# Editing a nanobody against an AtuA-like protein

Our target is an AtuA-like ferredoxin-fold domain-containing protein from Actinomycetes.

Target sequence: MTVVTRRLWDIAHARAGDKGDSSILLLRTYPGEDFGTLVAVLTVARVAEHFQVPADAVSITPVPRLSALTLVVRGGLAGGVTRSPRVDPHGKTLSGHLLDLRVPWPVSDRHPDVEAS

Starting nanobody, numbered sequentially along the chain: DVQLVESGGGLVQAGGSLRVSCAASGRTDFLVAMGWFRQAPGKEREFVAAILVPLSTTYYADSVKGRFTISRDSAKNTVYLQMNSLKPEDTAVYYCAAIRFIEERTLDDPSSYDYWGQGTQVTVSS

In silico complex, binder last:
Amino acid sequence: MTVVTRRLWDIAHARAGDKGDSSILLLRTYPGEDFGTLVAVLTVARVAEHFQVPADAVSITPVPRLSALTLVVRGGLAGGVTRSPRVDPHGKTLSGHLLDLRVPWPVSDRHPDVEAS
Amino acid sequence: DVQLVESGGGLVQAGGSLRVSCAASGRTDFLVAMGWFRQAPGKEREFVAAILVPLSTTYYADSVKGRFTISRDSAKNTVYLQMNSLKPEDTAVYYCAAIRFIEERTLDDPSSYDYWGQGTQVTVSS
Repeated sequence: MTVVTRRLWDIAHARAGDKGDSSILLLRTYPGEDFGTLVAVLTVARVAEHFQVPADAVSITPVPRLSALTLVVRGGLAGGVTRSPRVDPHGKTLSGHLLDLRVPWPVSDRHPDVEAS
Repeated sequence: DVQLVESGGGLVQAGGSLRVSCAASGRTDFLVAMGWFRQAPGKEREFVAAILVPLSTTYYADSVKGRFTISRDSAKNTVYLQMNSLKPEDTAVYYCAAIRFIEERTLDDPSSYDYWGQGTQVTVSS
């Protein structure tokens, strides 16, 4: 029974956009990834720390039928991460930043003594 | 920056039940797992049970499976170990432990745990 660290890059793909002072991100698991586990481990606290915003600036809404999470982050990367001319400010910089976030992830143990809950 | 405080230990007759608690405080928003270990005199510390945070998936040592139940009250950052059908062999100091850092972790390995409580004595008389 093991817990590993996984980057969201390896679990899901993301798209991002703006609405006012907020970043809106859609995060969808790849086929074969456990969406329920992603919902559980990707907490408001971890997202808020990653974007360096207060917890009340983060909203996470599951869309289970799409295996997706909608994230709204007020004041996220709007002036913080980069203003580089080589970076698309509407999507790729925000989604790339989100995908760098690391989460704890339980993995199946192939040992015969693995206990179920 | 995480403090664990166990409570609820004591003396109980064989076949009886006891519930121990572990309250976590400090920077608990990033806990990965909490668990119970025990150490009898002259023996090595052994795994009892663990629960993932926030998934709540549970794991048990074979020696306690079916008799002990680990559970969590997320509102209080408190983990419980309900111990039923107690045997004299369950006599030990019970330690609460927690994993905070995101690294590869094996839940039944004490070296995987970053924080430890001071322990609570459970004594099962025959």

All the structures and binding effects we discuss are computed, and experiments would be needed to confirm them.

## L to M at position 107

We begin in the binder's CDR3, changing L to M at position 107. The leucine rests against target M1 and V3 and makes a backbone-to-backbone hydrogen bond with M1. This variant is inferior by the score to its parent, the best design so far, which we keep. It has no reliable docked arrangement. Methionine is also hydrophobic, so its unbranched, flexible shape may be the difficulty.

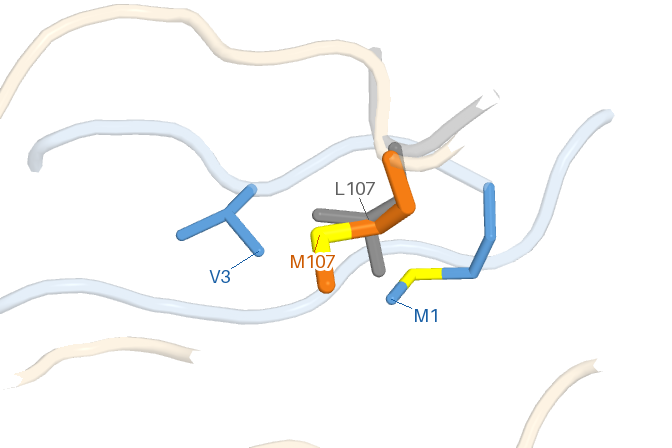
L to M at position 107 beside target M1 and V3, with the old side chain gray, the new one orange and target residues blue. Each close-up shows one of several predicted models, with close polar atoms joined by dashes; a bond that most other predictions lack is treated as absent in the text.

## T to A at position 57, Y to W at position 59

Now take two CDR2 edits. Binder T57 only grazes target S117, while Y59 lies against M1. The pair is predicted to be severely damaging, and we set it aside. The complex becomes uncertain. Tryptophan might crowd M1, but we cannot separate that from the loss of threonine.

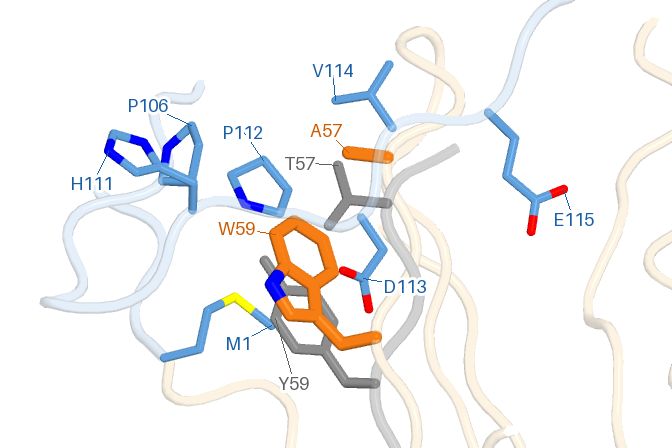
T to A at position 57 and Y to W at position 59, with target M1, P106 and H111 through E115.

## L to Y at position 55, L to I at position 107

Binder L55, in CDR2, sits against A40 and V41 of a target helix and P106 of a strand. It becomes tyrosine, while L107, the partner of M1 and V3, becomes isoleucine. By the score, this variant is far inferior. No dependable binding mode emerges. Tyrosine adds bulk and isoleucine moves a branch toward the backbone; either could upset a close fit.

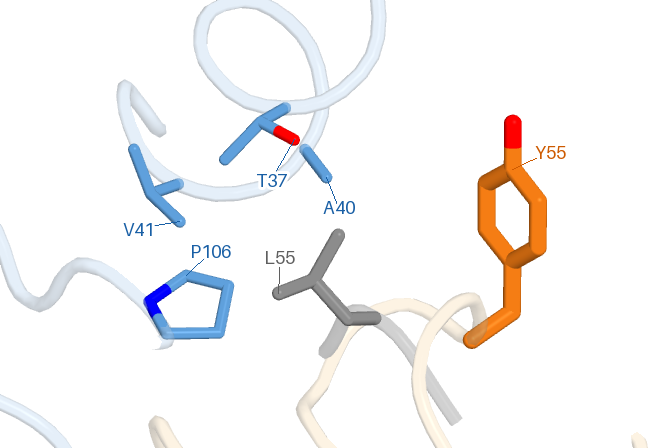
L to Y at position 55, with target T37, A40, V41 and P106.

## L to V at position 55, R to T at position 105

Here L55, against target A40, V41 and P106, shrinks to valine. In CDR3, threonine replaces R105, whose backbone hydrogen-bonds to that of target V3. Again the parent is far superior by the score. The variant cannot be placed with confidence. Valine may fall short of leucine's partners, though the other edit could also contribute.

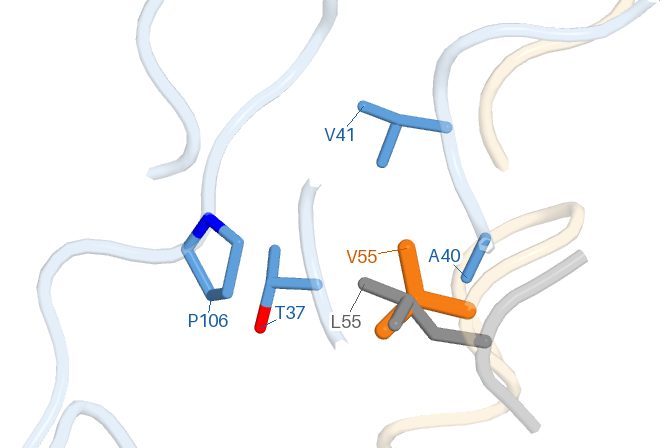
L to V at position 55, with target T37, A40, V41 and P106.

## L to F at position 55, Y to W at position 59

Next we enlarge two binder residues: L55, beside target A40, V41 and P106, and Y59, beside M1. The prediction is heavy damage, so the parent stays. With the docking unresolved, we can only suspect that one or both new rings are too large.

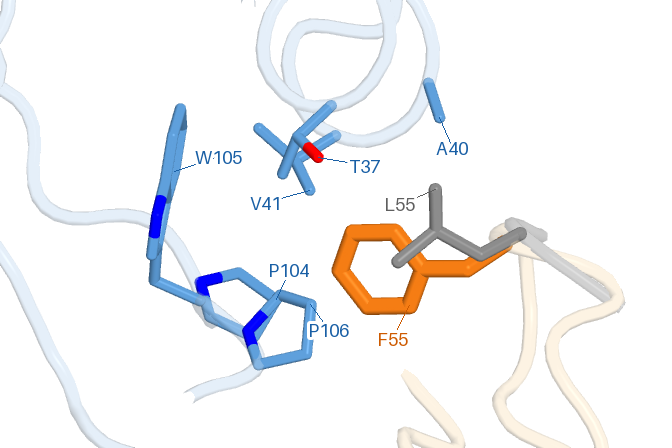
L to F at position 55, with target T37, A40, V41 and P104 through P106.

## L to D at position 52, D to Y at position 108

Binder L52, in CDR2, leans on target P106, and D108, in CDR3, brushes M1. Making them aspartate and tyrosine gives a variant far inferior by the score. It has no trustworthy pose. A charge against proline's nonpolar ring is a plausible cost, but the tyrosine may share the blame.

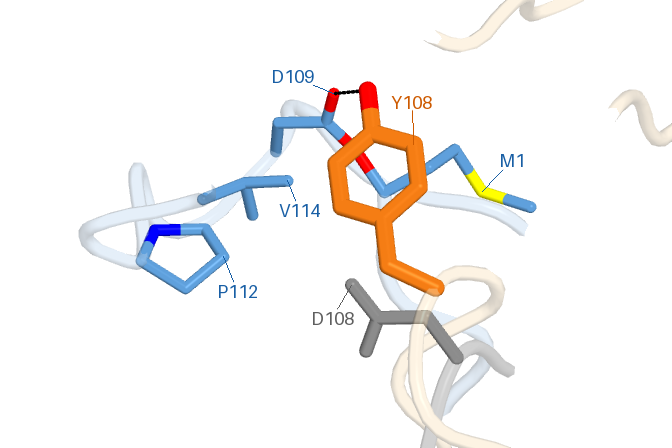
D to Y at position 108, with target M1, D109, P112 and V114.

## T to N at position 58, I to V at position 102

Binder T58, in CDR2, has no consistent partner. I102, in CDR3, nestles against target T5, V103 and P104 and hydrogen-bonds to T5 through the backbone. Changing them to asparagine and valine is predicted to be damaging, and neither edit is kept.

This time we can see the binder shift. V102 retains the T5 bond but now lies against V3 and V4, and N58 skims D113. Binder P54 meets V41, and E103 gains a backbone-to-backbone bond with T5. These gains may not repay the lost packing on V103 and P104.

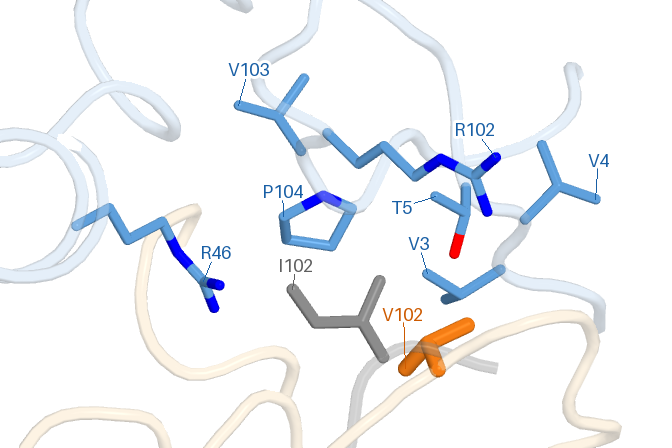
I to V at position 102, with target V3 through T5, R46 and R102 through P104.

## F to R at position 30, I to W at position 102

In CDR1, binder F30 covers A45, R46 and E49 of a target helix, with a backbone hydrogen bond to R46. It becomes arginine, and I102, against T5, V103 and P104, becomes tryptophan. Together they are predicted to be very damaging. No convincing complex forms in the model. Arginine could be repelled by R46, and tryptophan could overfill the space at 102.

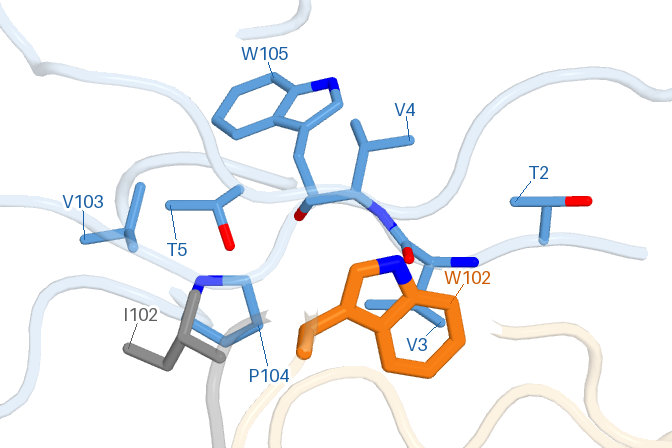
I to W at position 102, overlaid on the parent's pose, with target T2 through T5 and V103 through W105.

## L to R at position 52

Consider a single edit, to arginine, at the binder leucine that touches target P106. The variant is far inferior by the score, and its placement is unreliable. Here we can attribute the loss: this nonpolar contact probably accommodates a long, charged side chain poorly.

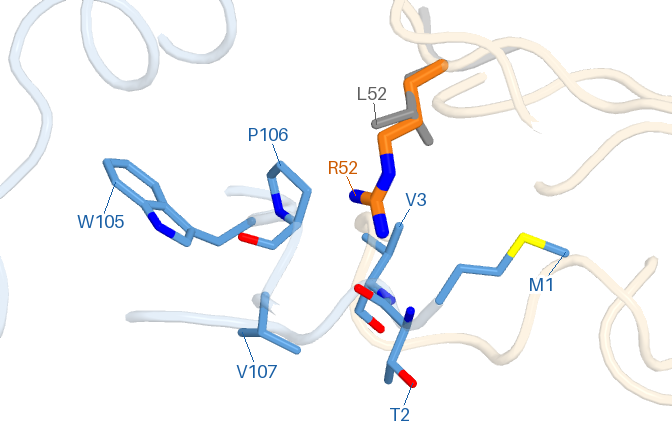
L to R at position 52, overlaid on the parent's pose, with target M1 through V3 and W105 through V107.

## L to N at position 31, E to D at position 103

Binder L31, in CDR1, only just reaches target R46, while E103, in CDR3, has a backbone hydrogen bond with T5. Asparagine and aspartate here are predicted to be strongly damaging. The pose is left in doubt. Aspartate keeps the charge and the backbone atoms, and the parent's contacts do not explain so large a loss.

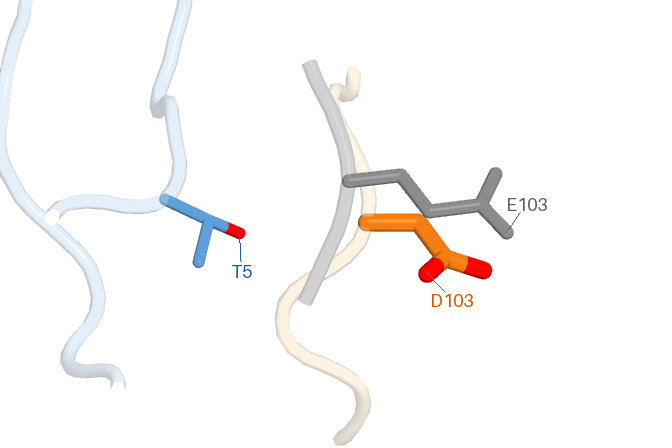
E to D at position 103, with target T5.

## L to Q at position 52, L to V at position 107

We return to binder L52, on target P106, and L107, on M1 and V3, now trying glutamine and valine. The parent remains far superior by the score. The variant finds no firm docking mode. Polarity at 52 and shorter reach at 107 could each weaken the packing.

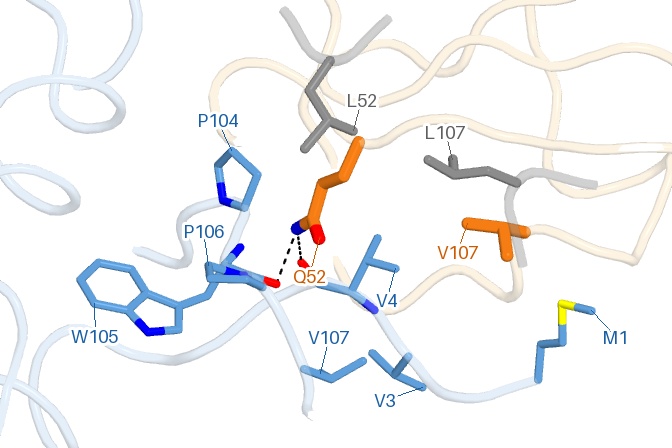
L to Q at position 52 and L to V at position 107, with target M1, V3, V4 and P104 through V107.

## L to F at position 55

Now phenylalanine alone replaces the binder leucine against target A40, V41 and P106. This edit is predicted to be severely damaging, with no credible pose. It therefore suffices for a large loss without tryptophan at 59. Alongside the tyrosine and valine variants, it suggests that leucine's shape matters as well as its hydrophobicity.

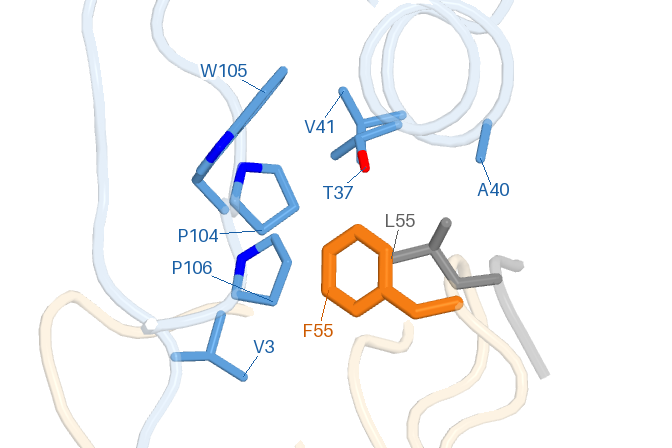
L to F at position 55, with target V3, T37, A40, V41 and P104 through P106.

## V to A at position 32

Binder V32, in CDR1, presses on target P104. Trimming it to alanine yields a variant far inferior by the score, so our parent is still the starting design. The docking is again uncertain. Losing two methyl groups may leave a gap over the proline.

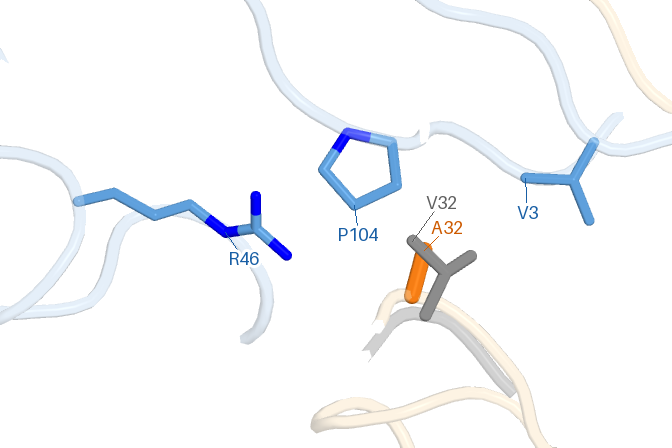
V to A at position 32, with target V3, R46 and P104.

## P to N at position 54

In CDR2, binder P54 makes only glancing contact with target A40 and T43. Asparagine here is predicted to be advantageous, and this variant becomes the parent. N54 now packs against A40. Releasing proline's backbone constraint may let the loop settle closer to the helix.

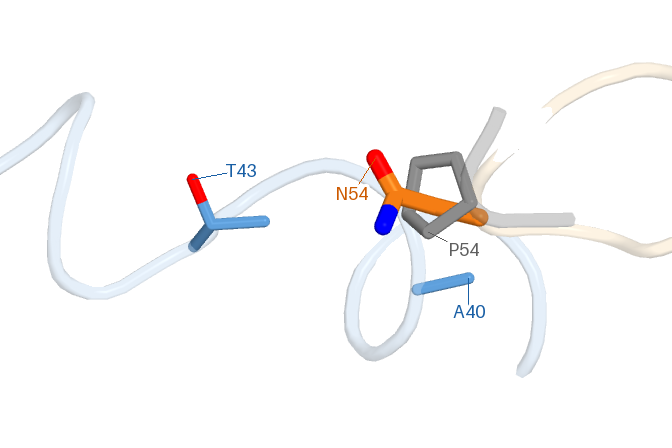
P to N at position 54, with target A40 and T43.

## R to E at position 100, T to R at position 106

Both edits lie in CDR3, where binder R100 has no lasting target contact and T106 lightly touches M1 and T2. The variant is superior by the score, and we carry both forward. E100 still has no partner, and R106 still only brushes M1 and T2. The contacts do not explain the gain, and neither edit can claim it alone.

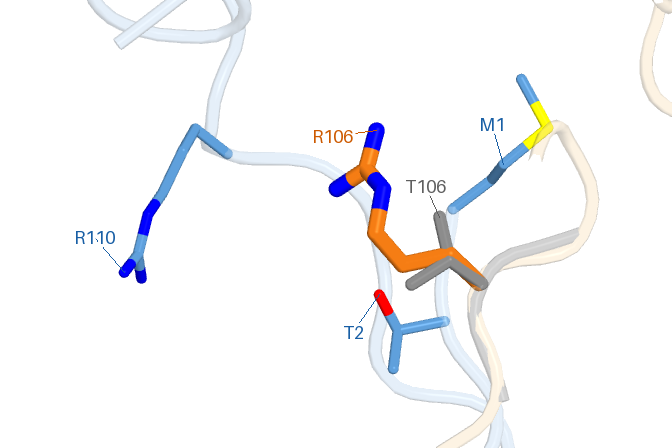
T to R at position 106, with target M1, T2 and R110.

## N to T at position 54, F to L at position 101

Binder N54, resting on target A40, becomes threonine, and F101, a CDR3 residue without a regular partner, becomes leucine. The combination is predicted to be advantageous and is kept. T54 hydrogen-bonds to the backbone of A40, and neighboring L55 regains its packing on V41. L101 stays uninvolved. The hydroxyl may anchor CDR2, although its effect is not isolated.

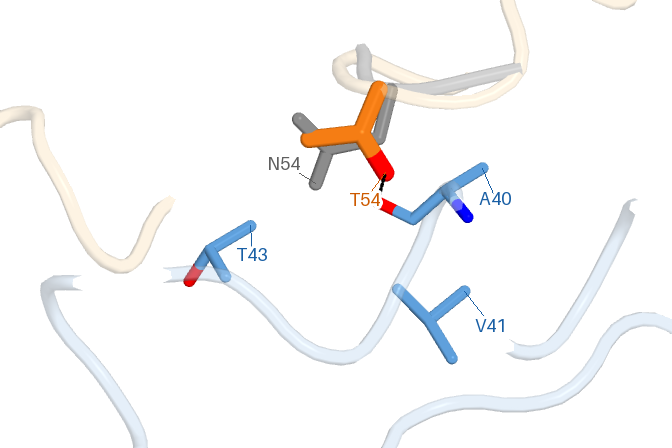
N to T at position 54, with target A40, V41 and T43.

## What this target wants

That last variant is our best, far superior to the start by the score, with a confidently predicted interface. It carries T54, E100, L101 and R106.

Final sequence: DVQLVESGGGLVQAGGSLRVSCAASGRTDFLVAMGWFRQAPGKEREFVAAILVTLSTTYYADSVKGRFTISRDSAKNTVYLQMNSLKPEDTAVYYCAAIELIEERRLDDPSSYDYWGQGTQVTVSS

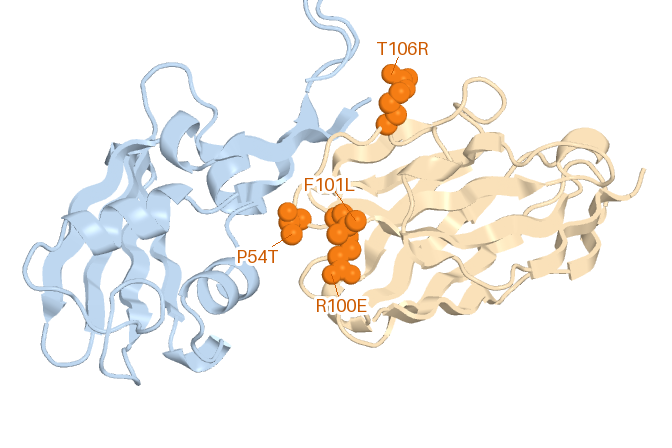
The final complex, with the target pale blue, the binder pale orange and side chains that differ from the start as orange spheres.

The predictions favor a CDR3 that follows the target's first residues, with backbone hydrogen bonds from binder positions 102, 103, 105 and 107 to T5, V3 and M1. Around it they favor closely fitted hydrophobic side chains: binder I102 on V103 and P104, V32 on V3 and P104, L52 on P106, L55 on T37, A40, V41 and P106, and Y59 and L107 on M1. Binder F30 covers A45, R46 and E49.

At the edges, the model favors a small hydrogen-bonding residue at binder position 54, toward target A40. It also shows salt bridges from binder R27 to E49 and, in the final complex, R106 to D109, though neither is tested alone.

The predictions argue against a long charged residue at 52, an aromatic ring at 55, trimming 32, and even methionine at 107. They favor preserving that packed core and editing the lightly engaged positions around it.